Mutating a nanobody against dUTP diphosphatase

The target is dUTP diphosphatase from Aeriscardovia sp.: MVEIEIIALQGCEDLLPSYAHPTDAAVDLRCSEDFSLESMERKAISCGIKIALPQDWAGLVLPRSGISLKRGVTVLNAPGLIDSGYRGEIKVALINFSKERQSFSRGERIAQFMAVRAEKIKFLPSLTLPPSDRGEEGFGSTGV

The starting nanobody, numbered sequentially like the target, is: EVQLVESGGGLVQAGGSLRLSCVASGITISDDFMAWYRQPPGNERDWVATILKDRANYADSVKGRFTVSRDNAKNTLYLQMNSLEPEDTATYYCWDEDDEIWGQGTLVTVSS

The two are predicted to dock like this:
């Protein structure tokens, strides 16, 4: 279990995230104000909280399947990456892919949040790479 | 059948008090994120108060006058409204975000 310090902004103490169920991998993020999104509109939505992730941890802001499927609203930059040094308010970039205006009430769960370990990378320059079964096959590897 | 039913609205003089009730059936509201909203005549719904577990929060316009509470044994959410003003006139709605349900509303009219 990772401990993450959290502050609720003034008047947002009721918006502190928690797990809905013991087996959930992520906590729900709630919006701090009413808002609406027109078709194809995008907005950064405030969650009324700030966090301090420990070093070597990152936060992922992920869409909720319910509002994605039922309402066509998803997280534009999913997964939204929160670095351990970020101290600003948690905001969720939402987009409405439906043809209808979508309205949300203050306190509605608009995204979910998961903490992950973030391993630091040290690149070692090389002239060659070890062989592998996949080789250079990947995205765009099929001929046209 | 899952529903929320508000009651306790009515006509009251300015300065008076009312207690609204929101009775849940078909679900258990313990620990749910719940709220009271109000819709003044001809206007959009406005947030009034929220409760999650034992934490409550209020819109600035009602702080100190309104209190939200929950009775788990009765599966009921309450809104105690004191020092009512004519601008508090609205239809009051109960909302359970966890179960994604709105009530049908109860009308409160505050006469001057």
């Amino acid at each position: 279990m990772v401990e993450i310090e959290i502050i609720a902004l003034q008047g947002c103490e009721d918006l502190l995230p928690s797990y809905a169920h013991p087996t959930d991998a992520a906590v729900d993020l709630r919006c701090s104000e009413d808002f609406s999104l027109e078709s194809m509109e995008r907005k950064a939505i405030s969650c009324g909280i700030k966090i301090a992730l420990p070093q070597d941890w990152a936060g992922l802001v992920l869409p909720r399947s319910g509002i994605s499927l039922k309402r066509g609203v998803t997280v534009l930059n999913a997964p939204g990456l929160i670095d351990s040094g970020y101290r600003g308010e948690i905001k969720v970039a939402l987009i409405n892919f439906s043809k209808e205006r979508q309205s949300f009430s203050r306190g509605e769960r608009i995204a979910q949040f998961m903490a992950v370990r973030a391993e630091k990378i040290k690149f070692l320059p090389s002239l060659t790479l070890p062989p592998s079964d996949r080789g250079e096959e990947g995205f765009g590897s099929t001929g046209v | 059948e899952v529903q929320l039913v508000e009651s306790g609205g009515g006509l009251v003089q300015a300065g008076g008090s009312l207690r609204l009730s929101c009775v849940a059936s078909g679900i258990t509201i313990s620990d749910d994120f719940m709220a009271w909203y109000r819709q003044p005549p001809g206007n959009e719904r406005d947030w009034v108060a929220t409760i999650l577990k034992d934490r409550a929060n209020y819109a600035d316009s009602v702080k100190g006058r309104f209190t939200v509470s929950r009775d788990n044994a009765k599966n009921t959410l309450y809104l105690q409204m004191n020092s009512l003003e004519p601008e508090d006139t609205a239809t009051y709605y109960c909302w359970d975000e966890d179960d994604e349900i709105w009530g049908q509303g109860t009308l409160v009219t505050v006469s001057s």

None of these binders has been made or tested, so all structures and binding effects are computed predictions.

Step 1. The binder receives Ser30Glu and Phe33Leu in CDR1 and Glu97Asn in CDR3. Ser30 has no stable contact, Phe33 rests against target Leu15, Arg30 and Gly107, and Glu97 forms salt bridges with target Arg30 and Arg109. Does affinity stay intact? Prediction: No, it drops. No reliable bound arrangement emerges, so the cause is unclear.

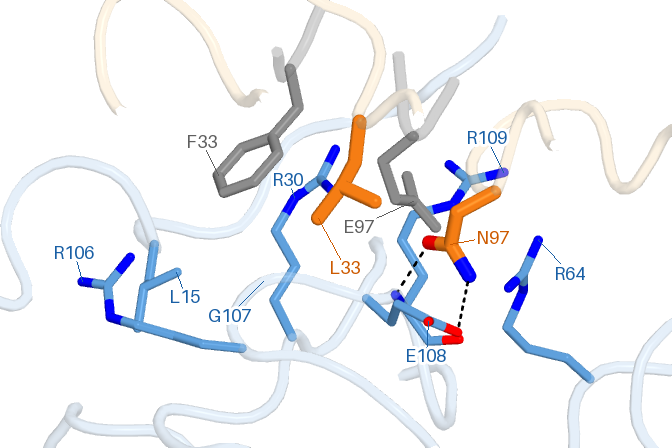
Glu97Asn and Phe33Leu near target Leu15, Arg30 and Arg109, with old side chains gray, new ones orange and target residues blue. Here and below, any dashes link polar atoms that lie close in one sampled model; only those that persist from model to model count as bonds in the text.

Step 2. Leu52Ile and Asn57Leu in the binder's CDR2 accompany Glu97Thr. Leu52 grazes target Asp14 and Leu16, Asn57 hydrogen-bonds to the target's Gly11 backbone, and Glu97 pairs with both arginines. How does this variant compare with the running best? Prediction: It probably underperforms. Its placement is uncertain, and no single mutation can be blamed.

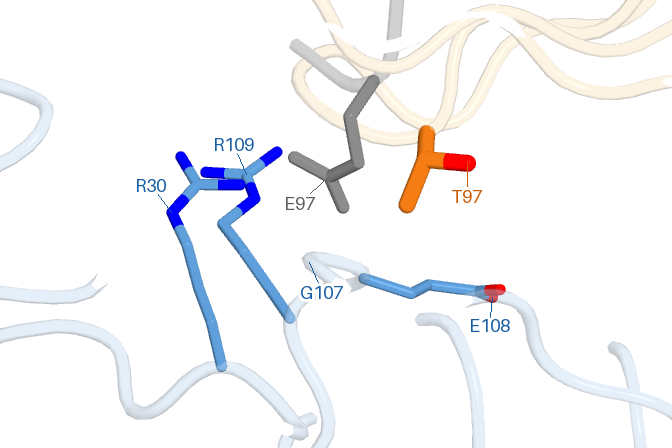
Glu97Thr near target Arg30, Glu108 and Arg109.

Step 3. Phe33Val, Glu97Trp and Asp98Phe replace binder residues that contact target Leu15, Arg30 and Arg109, with Asp98 making a backbone hydrogen bond to Arg109. Is binding improved? Prediction: No, it regresses, with no dependable pose. Exchanging two acids for bulky rings may suit this charged patch poorly.

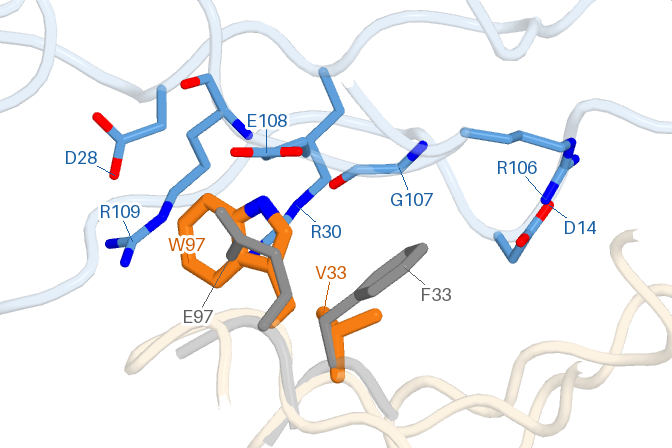
Glu97Trp and Phe33Val overlaid on the earlier pose, near target Arg30 and Arg109.

Step 4. The binder takes Phe33Met, Glu97Asn and Glu100Asp. Phe33 and Glu97 both touch target Arg30, while Glu100, in CDR3, only brushes target Lys70. Is affinity preserved? Prediction: No, it falls. The complex is too uncertain for contacts to explain why.

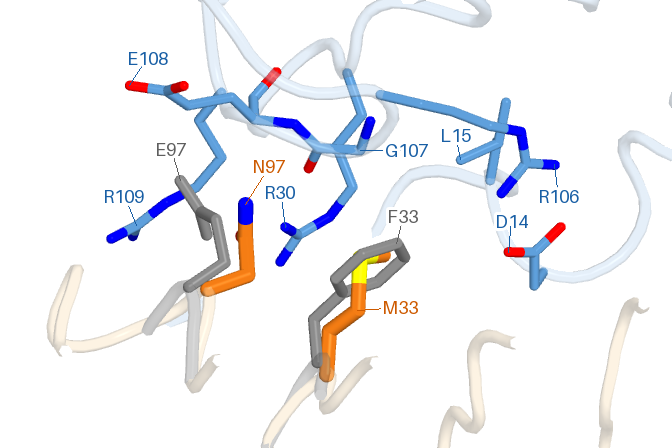
Glu97Asn and Phe33Met overlaid on the earlier pose, near target Leu15, Arg30 and Arg109.

Step 5. Phe33Asp, Asn57Leu and Glu97Trp alter the binder's contacts with target Leu15, Gly11 and Arg109, respectively. How does the variant fare against the running best? Prediction: It probably does worse, and finds no convincing placement. An acid may be a poor substitute for the nonpolar ring at 33, though that mutation is not isolated.

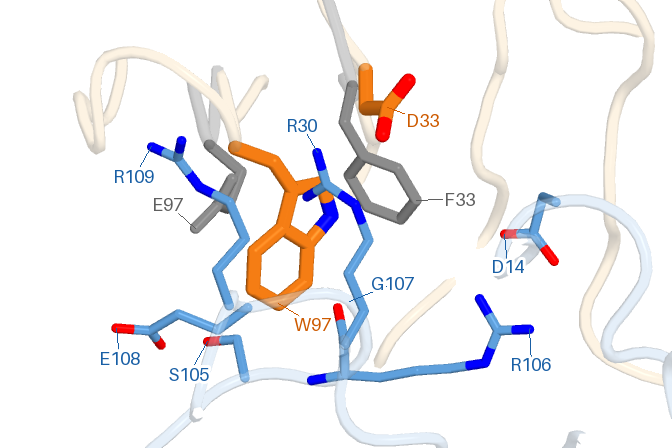
Glu97Trp and Phe33Asp overlaid on the earlier pose, near target Asp14, Arg30 and Arg109.

Step 6. Asn57Val comes alone. Binder Asn57 lies against target Gly11 and Asp14 and hydrogen-bonds to the Gly11 backbone. Does this improve binding? Prediction: No, it is a regression, without a trustworthy pose. Valine's side chain cannot make that bond, which may matter with the starting design's other residues in place.

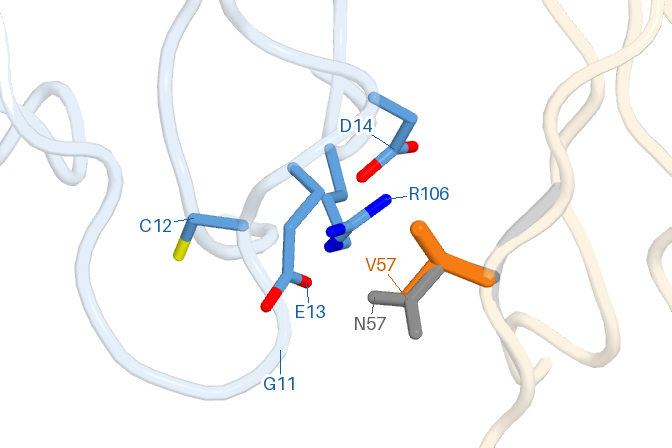
Asn57Val overlaid on the earlier pose, near target Gly11 and Asp14.

Step 7. Phe33Met joins Asn57Val, replacing the binder's ring against target Leu15 and its amide against target Gly11. Does affinity hold? Prediction: No, it drops, and the pose is unresolved. Methionine does not appear to make up for the valine mutation here.

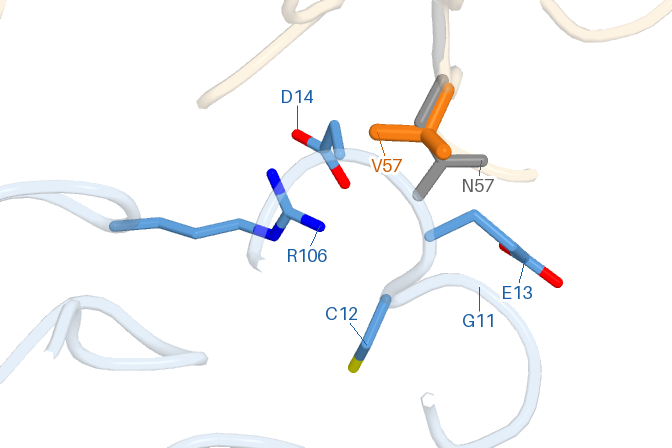
Asn57Val overlaid on the earlier pose, near target Gly11, Glu13 and Asp14.

Step 8. The binder receives Ser30Glu, Phe33Leu and Glu97Pro. Ser30 lacks a steady partner, whereas Phe33 and Glu97 both touch target Arg30. How does this compare with the running best? Prediction: It probably underperforms. As in step 1, which differs only at 97, no reliable contacts are available to explain it.

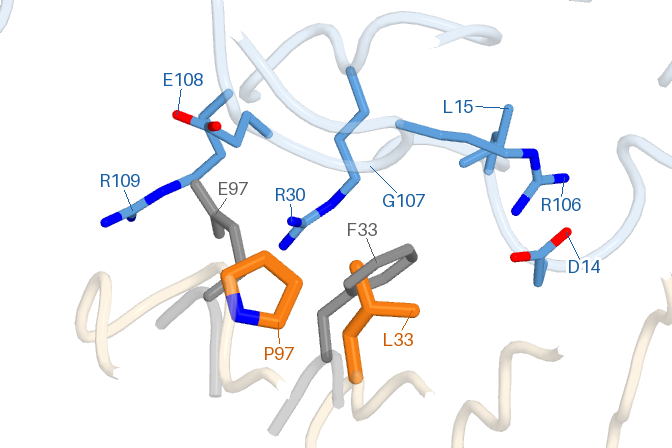
Phe33Leu and Glu97Pro near target Leu15, Arg30 and Glu108.

Step 9. Phe33His and Trp95Leu change two binder rings. Phe33 meets target Leu15, Arg30 and Gly107, and Trp95, in CDR3, covers target Ser105 and Glu108. Is this an improvement in binding? Prediction: No, a regression, with no clear docking position. A more polar ring at 33 or a smaller side chain at 95 could weaken packing.

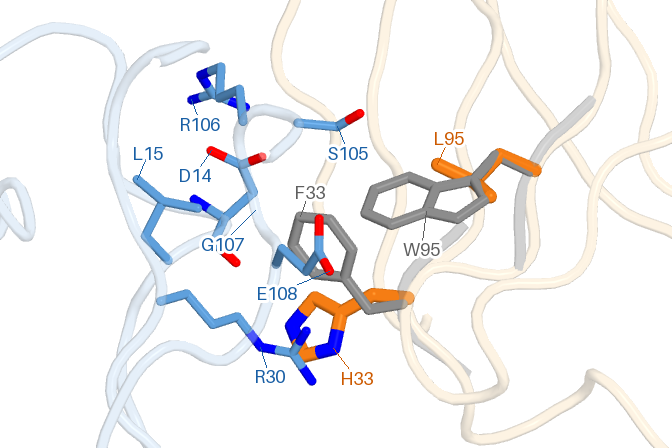
Phe33His and Trp95Leu overlaid on the earlier pose, near target Leu15, Ser105 and Glu108.

Step 10. Phe33Leu and Glu97Trp, at the binder positions touching target Arg30, come with Arg55Met in CDR2, where arginine leans on target Leu16. Does affinity survive intact? Prediction: No, it declines, and the placement is doubtful. Every Trp97 variant so far loses, which may reflect excess bulk, although each carries other mutations.

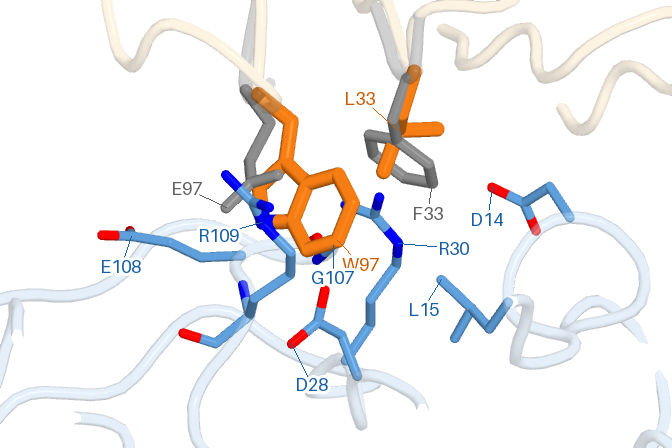
Glu97Trp and Phe33Leu overlaid on the earlier pose, near target Leu15, Arg30 and Arg109.

Step 11. Arg55Ile, Asn57Val and Glu97Val replace binder residues that touch target Leu16, bond to target Gly11 and pair with target Arg30 and Arg109, respectively. How does this compare with the running best? Prediction: It probably outperforms it, and all three mutations carry forward. Ile55 packs against target Glu13 and Asp14, Val57 against Gly11 and Asp14, and Val97 against Glu108. Binder Phe33 gains contact with Asp14, and binder Asp98 now forms a salt bridge to Arg109, perhaps compensating for Glu97. Since Asn57Val loses alone, the gain seems to need one or both of its companions.

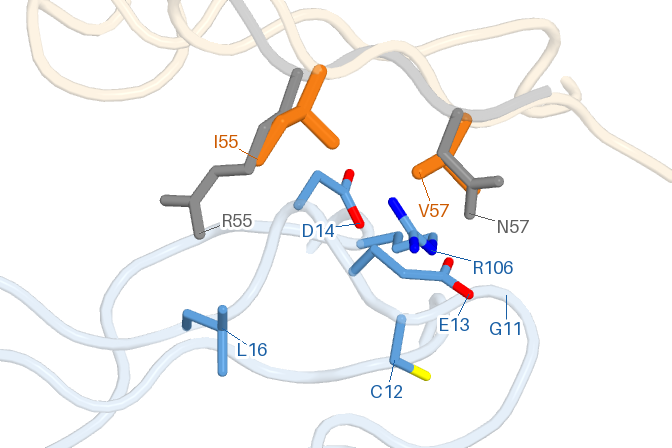
Asn57Val and Arg55Ile near target Gly11, Glu13, Asp14 and Leu16.

Step 12. Leu52Met changes a binder residue that now only skims target Asp14. Is binding improved? Prediction: Yes, and this becomes the running best. Met52 lightly touches target Asp14, Ser18 and Arg30. Its longer, flexible chain may fit the space better, though such faint contacts explain little.

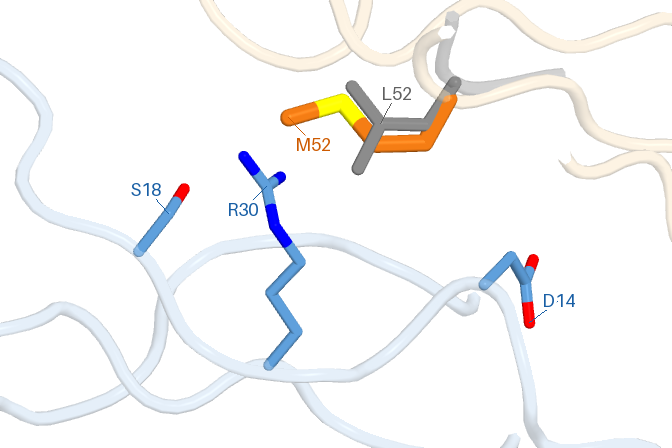
Leu52Met near target Asp14, Ser18 and Arg30.

Step 13. Phe33Met is paired with Thr50Ala in CDR2. Binder Phe33 contacts target Asp14, Leu15, Arg30 and Gly107, while Thr50 hydrogen-bonds to target Asp14 and Arg106. Is affinity left intact? Prediction: It actually increases greatly, and both mutations are kept. Met33 retains the ring's partners, and Ala50 gives up the hydrogen bonds for glancing contact. Binder Met52 now packs against Asp14, and binder Val97 against Gly107. Slimmer side chains may let the surfaces settle together, but neither mutation earns separate credit, and Met33 also appears in earlier losing variants.

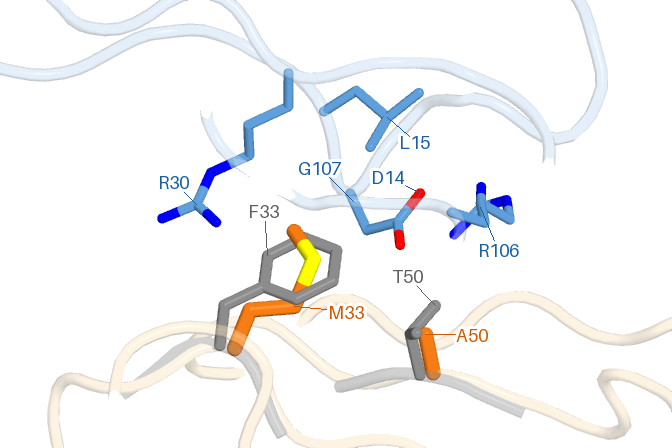
Phe33Met and Thr50Ala near target Asp14, Leu15, Arg30 and Arg106.

Step 14. The binder takes Ile55Arg, Trp95Tyr and Val97Tyr. Ile55 sits against target Glu13 and Asp14, Trp95 against Ser105, and Val97 against Gly107 and Glu108. How does this measure up to the running best? Prediction: It probably underperforms by a wide margin, with no credible pose. Tyrosine may crowd position 97, as tryptophan may have, but the other two mutations could equally be responsible.

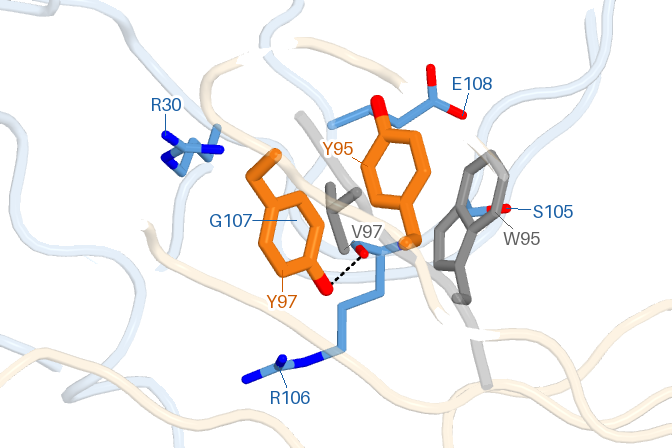
Val97Tyr and Trp95Tyr near target Ser105, Gly107 and Glu108.

Step 15. Val57Ser replaces the binder valine resting on target Gly11 and Asp14. Does binding improve? Prediction: No, it regresses, so valine stays. Ser57 keeps those contacts and adds hydrogen bonds to the target's Gly11, Glu13 and Asp14 backbone and to the two acidic side chains. The contacts alone do not explain the loss; perhaps the bonds fail to repay the cost of shedding water.

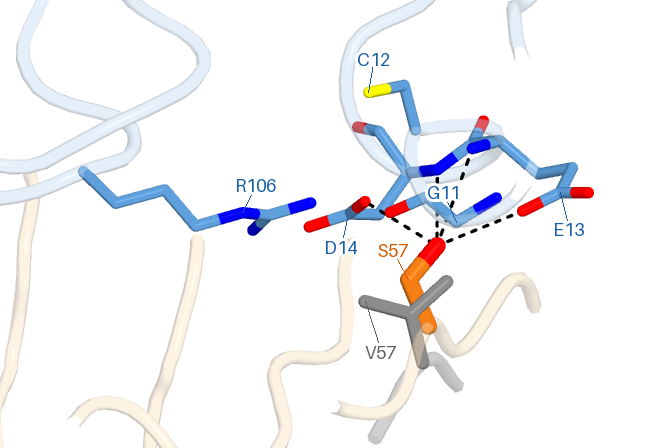
Val57Ser near target Gly11, Glu13 and Asp14.

Step 16. Met52Arg, Val97Pro and Glu100Gln arrive together. Binder Met52 lies against target Asp14, Val97 against Gly107 and Glu108, and Glu100 sits near the similarly charged Glu108. Does affinity remain intact? Prediction: It actually rises, and all three mutations carry forward. Arg52 hydrogen-bonds to target Ser18 and the backbone of Asp14 and Leu16, despite approaching the positive Arg30. Gln100 hydrogen-bonds to target Glu108, which binder Pro97 and Trp95 also pack against, while binder Met33 loses Leu15. The added bonds and relief of acid-to-acid repulsion plausibly help, though their shares are unknown.

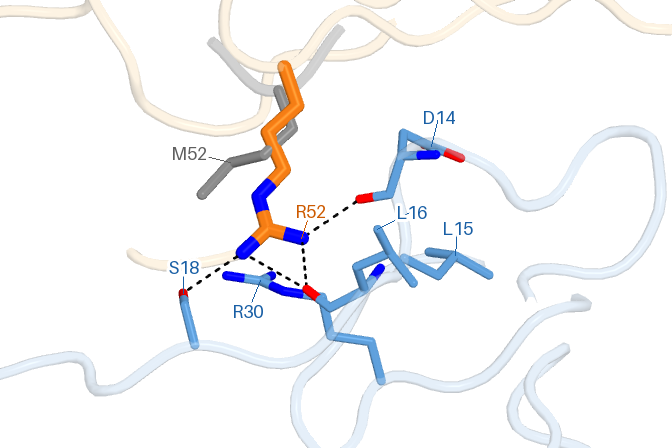
Met52Arg near target Asp14, Leu16, Ser18 and Arg30.

Step 17. Met33Ile puts a branched side chain where the binder's methionine touches target Asp14 and Gly107. How does it compare with the running best? Prediction: It probably matches it, and methionine is retained. Ile33 packs against target Arg30 instead, apparently trading one set of contacts for another of similar worth.

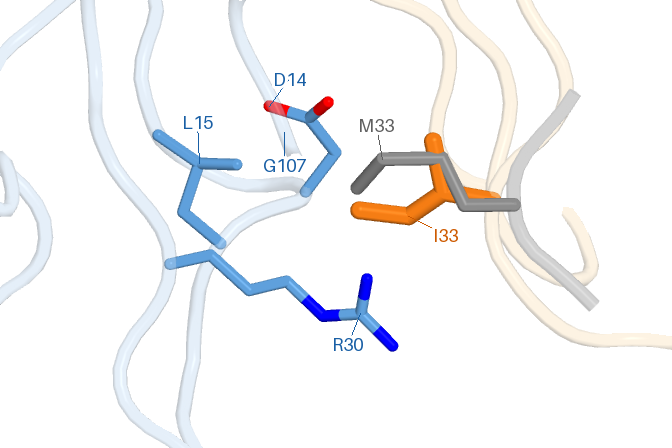
Met33Ile near target Asp14, Arg30 and Gly107.

The best design overall comes from step 16. It has a confidently modelled interface and is predicted to bind far better than the start: EVQLVESGGGLVQAGGSLRLSCVASGITISDDMMAWYRQPPGNERDWVAAIRKDIAVYADSVKGRFTVSRDNAKNTLYLQMNSLEPEDTATYYCWDPDDQIWGQGTLVTVSS

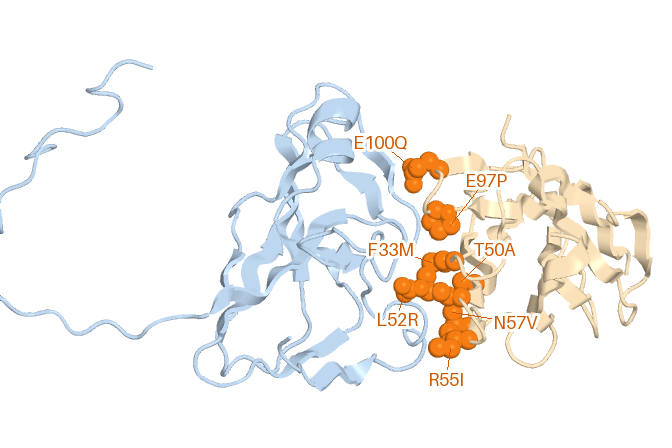
The final complex, with the target pale blue, the binder pale orange and side chains that differ from the start as orange spheres.

The predictions favor a binder that grips two loop regions of the target. Around target Gly11 to Ser18, they favor nonpolar packing from binder Ile55, Val57 and Met33, with isoleucine about as good at 33. A small Ala50 accompanies these, and the long Arg52 supplies hydrogen bonds to the target backbone and Ser18.

Along target Ser105 to Arg109, the favored binder keeps its aromatic framework residues: Trp47 packs against Arg106, and Tyr37 hydrogen-bonds to the Arg106 backbone and to target Asp34. Neither is varied here. Binder Trp95 covers Ser105 and Glu108, a compact valine or proline at 97 and a neutral Gln100 suit Glu108, and the acidic Asp98 forms salt bridges with target Arg30 and Arg109.

The predictions disfavor serine at binder position 57, despite its extra hydrogen bonds. Large aromatics at 97 and replacements of Trp95 or Asp98 also look best avoided, although they appear only alongside other mutations. Context matters throughout, since Val57, Met33 and Pro97 each occur in both losing and winning designs.